Scientist: The target is a HIT domain-containing protein, and the site spans two helical stretches and nearby loops.

Its sequence is: MSFELHPQLAKDTTVLGHFPLCVALLHKDNTVPWVILVPQRNNLKELHHLPMHEQQQFLLESQAVSQALEATFQPDKLNLGALGNMVPQLHIHHIARFQTDAAWPGPIWGNTQGIFRDDEEQQQLHTRISNVLSLSSLFSKAK

The starting minibinder, 74 residues long, is: DELRERILRFLIKRFGEENEEYRAALQSEAFRRILRILLDMFERSDEVSPEAFIEVLIDRAAGFLERAERRRRR

Predicted complex (target, then binder):
Amino acid sequence: MSFELHPQLAKDTTVLGHFPLCVALLHKDNTVPWVILVPQRNNLKELHHLPMHEQQQFLLESQAVSQALEATFQPDKLNLGALGNMVPQLHIHHIARFQTDAAWPGPIWGNTQGIFRDDEEQQQLHTRISNVLSLSSLFSKAK
Amino acid sequence: DELRERILRFLIKRFGEENEEYRAALQSEAFRRILRILLDMFERSDEVSPEAFIEVLIDRAAGFLERAERRRRR
Repeated sequence: MSFELHPQLAKDTTVLGHFPLCVALLHKDNTVPWVILVPQRNNLKELHHLPMHEQQQFLLESQAVSQALEATFQPDKLNLGALGNMVPQLHIHHIARFQTDAAWPGPIWGNTQGIFRDDEEQQQLHTRISNVLSLSSLFSKAK
Repeated sequence: DELRERILRFLIKRFGEENEEYRAALQSEAFRRILRILLDMFERSDEVSPEAFIEVLIDRAAGFLERAERRRRR
């Protein structure tokens, strides 16, 4: 059975590209730069359910995303996390945080205005991040 | 080390040769951190051409300098 991205994740994001394990998504919320990695495995709810070598692969892909966020935005902090109470398909958030962002010092979840970037703004941010991600040999840009 | 300094000289020549503020910004700790991250990603890569890497470097330097300019003008 082919991998299917949960409809809510697809609705809230644009696809940056693919790593060997994960698809990389850019969240549309205009508050902060916010990348999501989704391991392309059906019926996966928890990271530790993956075989160990895939957990290790995830860390390599997560490192590339974290480096791209740092190089592109110079955030004050990265927040990494997986929640999944509403969307149980495993997806790991990588969020660039700033002392000036609207949710600081709280977590981003539940603390934004829920306003999406327009398509042009989303595409500009998408390109900035994907260009840096392309320095990773693991990453293939979305078309 | 030598590669980082050669890259920095290249960027200074492209953007900062006649602009002291750009030259200073490219020598800042903030930009050196960006350069270190980009080099780390590139050196781990088997498939990224030097030309593609240079394009990313130029784009990141330009964006960094543009942000530095906006901060001074406020």

Colleague: Every verdict on binding here comes from a prediction of the interface, so structures and outcomes alike are computed, not measured. The binder faces the site with helices 3 and 4 and their connecting loop.

Scientist: Each round makes swaps in the running best, initially that binder. What comes of tyrosine in place of Phe42 and histidine in place of Val56?

Colleague: Predicted binding is much weaker. Val56 on helix 4 rests against target Val132 and Leu135, while Phe42 on helix 3 grazes Leu135. The variant has no reliable placement. Added polarity probably suits this greasy patch badly, though either swap could be responsible.

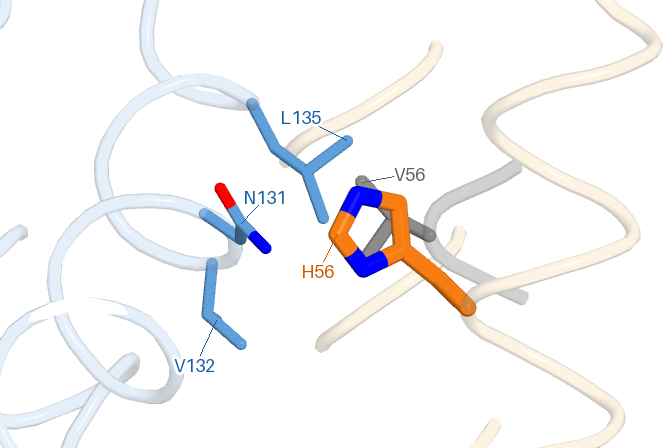
Histidine (orange) in place of Val56 (gray), with target Asn131, Val132 and Leu135 in blue. Throughout, dashed lines are the polar contacts of just the one model drawn; the text follows the consensus of the predictions, so the two can differ.

Scientist: And asparagine in place of Ser45, in the loop?

Colleague: That is a poorer predicted binder. Serine only brushes target Leu135 and Ser137; asparagine packs against both and hydrogen-bonds to the target backbone at Ser134 and Leu135. However, binder Ile37 loses target Ala71, which may outweigh those gains.

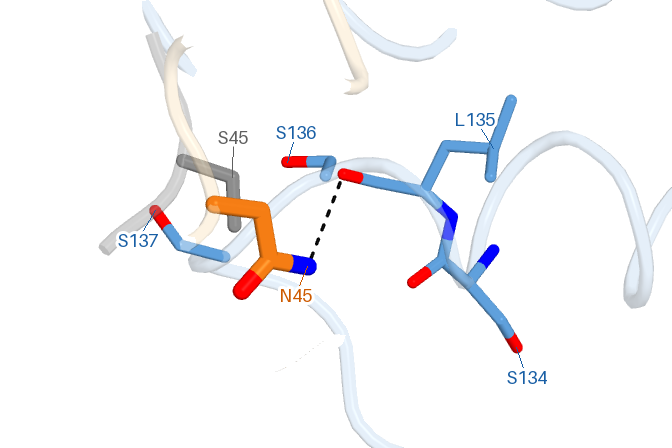
Asparagine in place of Ser45, beside target Ser134, Leu135 and Ser137.

Scientist: What about phenylalanine in place of Ile34, with tryptophan in place of Val56?

Colleague: Predicted binding is far weaker. Ile34 on helix 3 normally meets target Gln74, and Val56 meets target Val132 and Leu135, but now no dependable complex emerges. One or both rings may be too bulky.

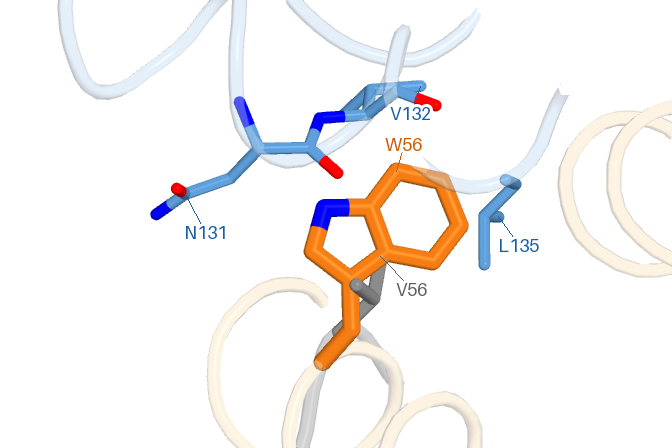
Tryptophan in place of Val56, overlaid on the earlier pose near target Val132 and Leu135.

Scientist: Proline in place of Ile34?

Colleague: It makes a much poorer predicted binder. The contact with target Gln74 gives way to an uncertain docking. Proline lacks the backbone hydrogen that helices use for bonding, so it plausibly distorts helix 3.

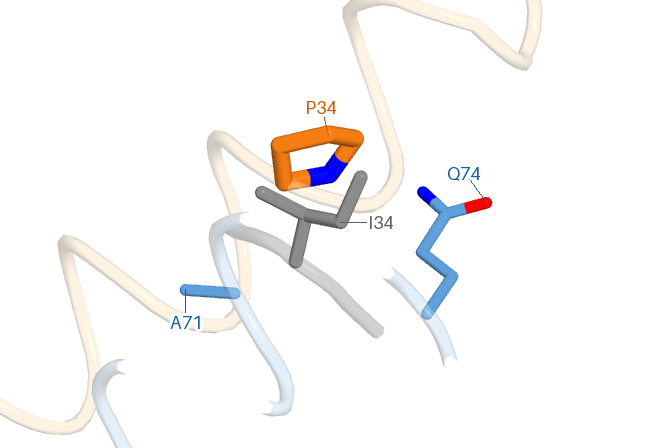
Proline in place of Ile34, near target Ala71 and Gln74.

Scientist: How does glutamate in place of Leu38 fare?

Colleague: Predicted binding becomes much weaker. Leu38 on helix 3 lies against target Ala71 and Leu135, and the variant finds no convincing position. Neither neighbour can compensate for burying a charge, which is probably costly.

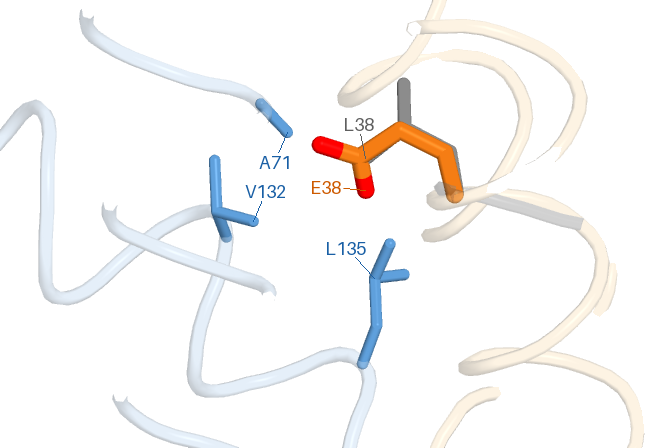
Glutamate in place of Leu38, overlaid on the earlier pose near target Ala71 and Leu135.

Scientist: And tyrosine in place of Asp40?

Colleague: Predicted binding is weaker. Asp40 on helix 3 hydrogen-bonds to target Gln67; with tyrosine, the whole arrangement is doubtful. A long aromatic side chain probably cannot reproduce that short polar link.

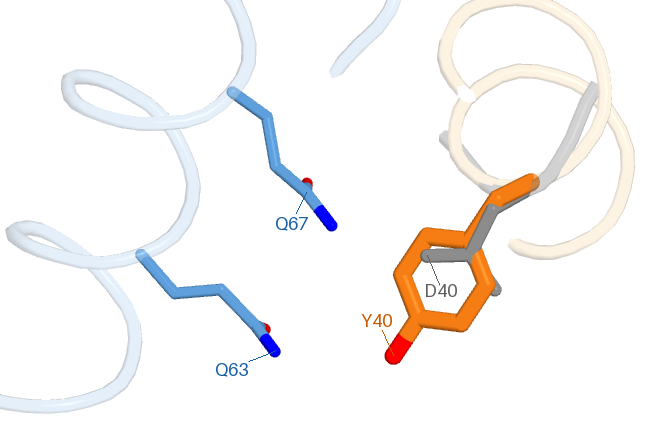
Tyrosine in place of Asp40, near target Gln63 and Gln67.

Scientist: What does glutamine in place of Asp46 do?

Colleague: Predicted binding is essentially unchanged. This loop aspartate only skims target Ser137, and glutamine makes no lasting contact, so little seems at stake. The starting design remains the running best.

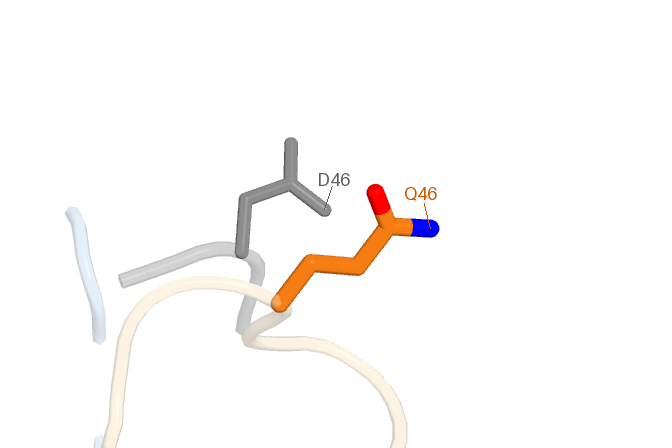
Glutamine in place of Asp46, with no target residue close enough to show.

Scientist: Asparagine in place of Leu38, together with leucine in place of Val48?

Colleague: The result is a far poorer predicted binder. Both original residues touch target Leu135, Val48 from the loop, and the variant cannot be placed reliably. Polar asparagine may spoil the hydrophobic packing, or the larger leucine may crowd it.

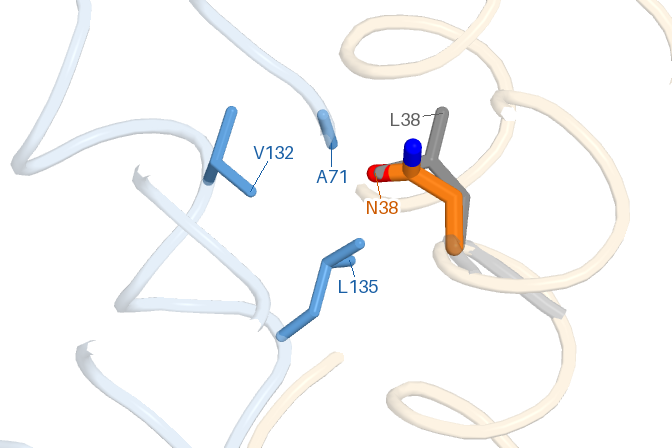
Asparagine in place of Leu38, overlaid on the earlier pose near target Ala71 and Leu135.

Scientist: How about leucine in place of Ile37, plus glutamate in place of Leu38?

Colleague: Predicted binding is again much weaker. Ile37 on helix 3 lies across target Gln67, Glu70 and Ala71, but the variant's contacts are uncertain. Glutamate alone is already very damaging, so this says little about leucine at 37.

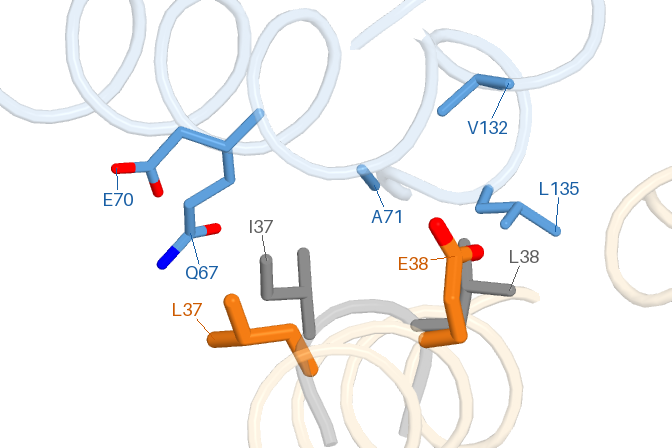
Leucine in place of Ile37 and glutamate in place of Leu38, near target Gln67, Glu70, Ala71 and Leu135.

Scientist: And phenylalanine in place of Leu38?

Colleague: That is a much poorer predicted binder. No trustworthy arrangement replaces leucine's fit against target Ala71 and Leu135. With charged, polar and aromatic replacements all faring badly, the position seems to need leucine's shape as well as its greasiness.

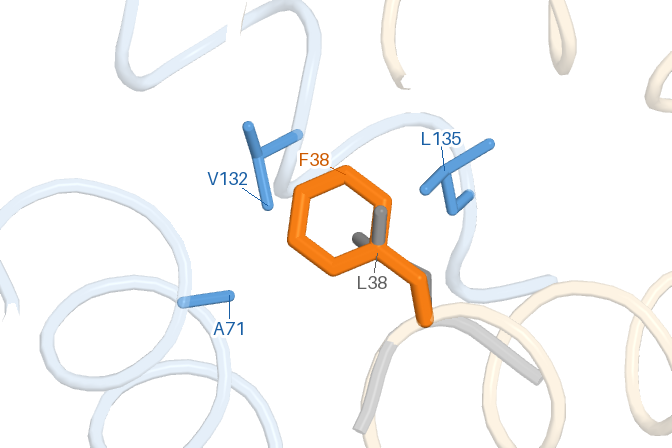
Phenylalanine in place of Leu38, near target Ala71, Val132 and Leu135.

Scientist: What happens with valine in place of Arg60?

Colleague: Predicted binding is stronger, and this becomes the running best. Arg60 on helix 4 touches target Thr72 and Val132 and hydrogen-bonds to the Thr72 backbone, but sits near the target's similarly positive Arg128. Valine merely grazes target Ala71 and Val132. Elsewhere, binder Arg67 gains target Phe73, while binder Ile37 loses Ala71. Relief from charge repulsion may be worth more than the lost contacts.

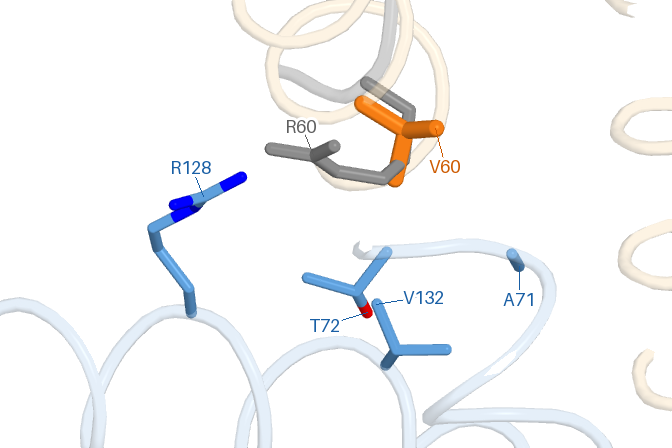
Valine in place of Arg60, near target Ala71, Thr72, Arg128 and Val132.

Scientist: Glutamate in place of Phe64 and aspartate in place of Arg71, both on helix 4?

Colleague: Together they give weaker predicted binding. Phe64 leans on target Gln74, which glutamate hardly reaches, and binder position 71 has no stable contact either way. Binder Arg67 leaves the vicinity of target Arg128 but also loses Phe73. Reduced packing is a plausible cause, though the swaps cannot be separated.

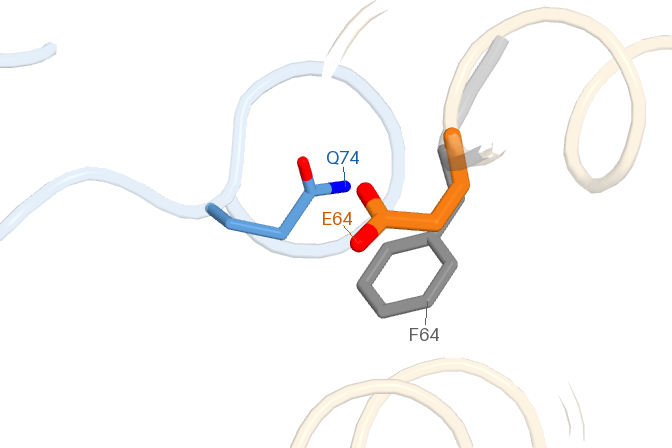
Glutamate in place of Phe64, beside target Gln74.

Scientist: What about threonine in place of Met41, with serine in place of Glu47?

Colleague: Predicted binding is far weaker. Met41 on helix 3 spans target Gln67, Val132 and Leu135, whereas threonine reaches just Leu135 and Ser136. In the loop, serine gives up Glu47's faint touch on target Ser137. Binder Leu38 also loses target Ala71, and binder Asp40 its bond to Gln67. I suspect methionine's long reach matters most, but its swap is not isolated.

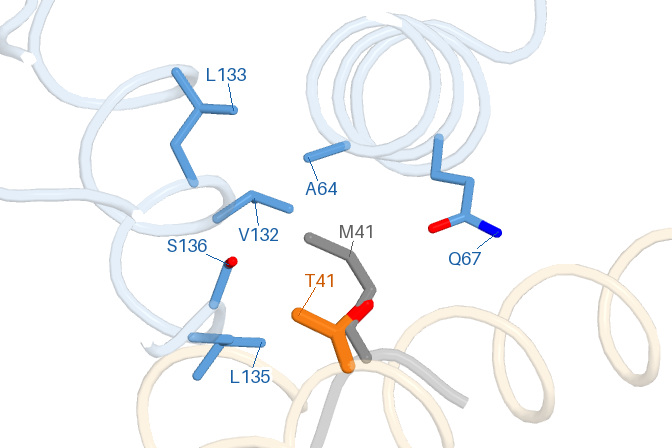
Threonine in place of Met41, near target Gln67, Val132, Leu135 and Ser136.

Scientist: And arginine in place of Ile37, with asparagine in place of Asp40?

Colleague: This is a much poorer predicted binder. In the running best, Ile37 presses against target Gln67 and Glu70, and Asp40 bonds to Gln67; the variant has no clear docking. Arginine could in principle pair with Glu70, but disturbed packing or hydrogen bonding may cost more.

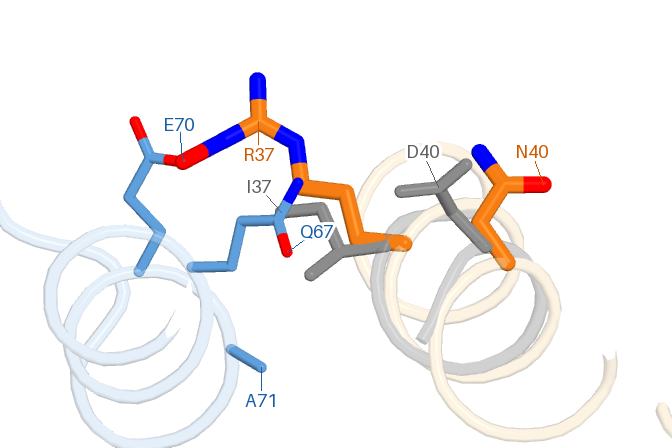
Arginine in place of Ile37 and asparagine in place of Asp40, near target Gln67, Glu70 and Ala71.

Scientist: How do alanine in place of Ile34 and glutamate in place of Asp59 fare?

Colleague: They make a better predicted binder, and both are carried forward. Ile34 by now touches target Ala71 and Gln74; alanine keeps only Ala71, which binder Ile37 regains. On helix 4, the longer glutamate turns a marginal contact with target Asn131 into a hydrogen bond. The gain could reflect closer seating, the new bond or both.

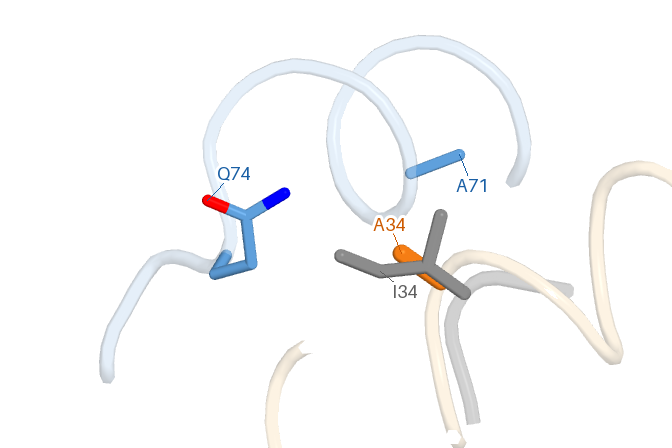
Alanine in place of Ile34, near target Ala71 and Gln74.

Scientist: Leucine in place of Ile7, plus lysine in place of Arg67?

Colleague: Predicted binding is stronger, so both join the running best. Arg67 on helix 4 hydrogen-bonds to target Gln74 and the Thr72 backbone and touches Phe73, but lies near target Arg128. Lysine bonds to the Phe73 backbone without that close approach of positive charges, which may explain the gain. Position 7 on helix 1 has no persistent target contact with either residue, though an indirect effect is possible.

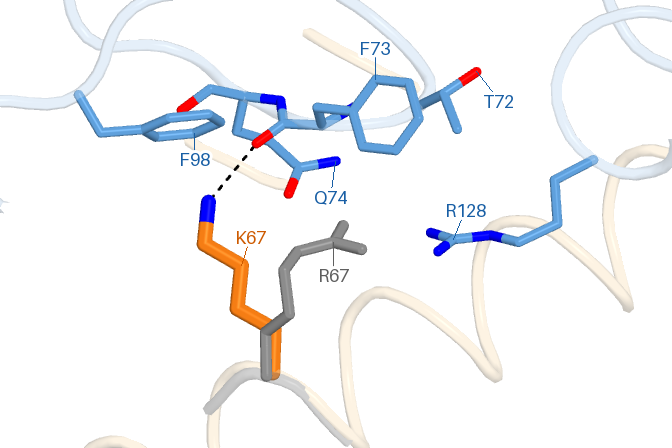
Lysine in place of Arg67, near target Thr72, Phe73, Gln74 and Arg128.

Scientist: And proline in place of Glu20?

Colleague: Predicted binding stays about level, and the swap is not kept. Neither side chain at this helix 2 position steadily engages the target, which probably explains the indifference.

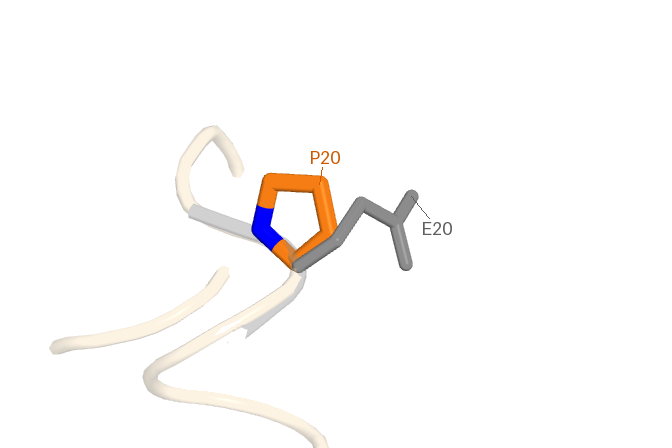
Proline in place of Glu20, with no target residue close enough to show.

Scientist: Which design comes out best overall?

Colleague: The one carrying Leu7, Ala34, Glu59, Val60 and Lys67. It is a far better predicted binder than the start, with a confidently modelled interface.

Its sequence is: DELRERLLRFLIKRFGEENEEYRAALQSEAFRRALRILLDMFERSDEVSPEAFIEVLIEVAAGFLEKAERRRRR

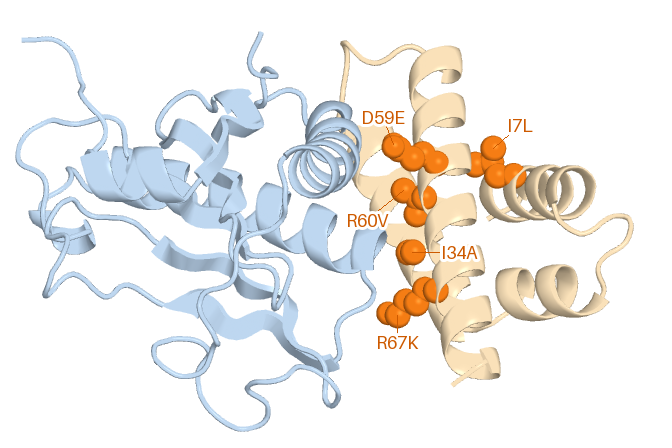
The final complex, with the target pale blue, the binder pale orange and the changed side chains as orange spheres.

Scientist: So what does this target want from a binder?

Colleague: The predictions favor a closely fitted hydrophobic core over target Ala71, Val132 and Leu135, supplied by binder Ile37, Leu38, Met41, Val48, Phe53 and Val56. The evidence is clearest for leucine at 38; Phe53's role rests on contacts alone.

Around that core, they favor polar side chains of suitable reach: binder Asp40 to target Gln67, Glu59 to target Asn131, and Lys67 to the target's Phe73 backbone. Small nonpolar residues suit binder positions 34 and 60, and phenylalanine at 64 covers target Gln74. Several of these preferences come from paired swaps and remain tentative.

They disfavor charge, polarity or extra bulk in the core, proline in helix 3, and probably positive charge close to target Arg128. Extra hydrogen bonds do not ensure stronger predicted binding, so each must be weighed against the packing and charges around it.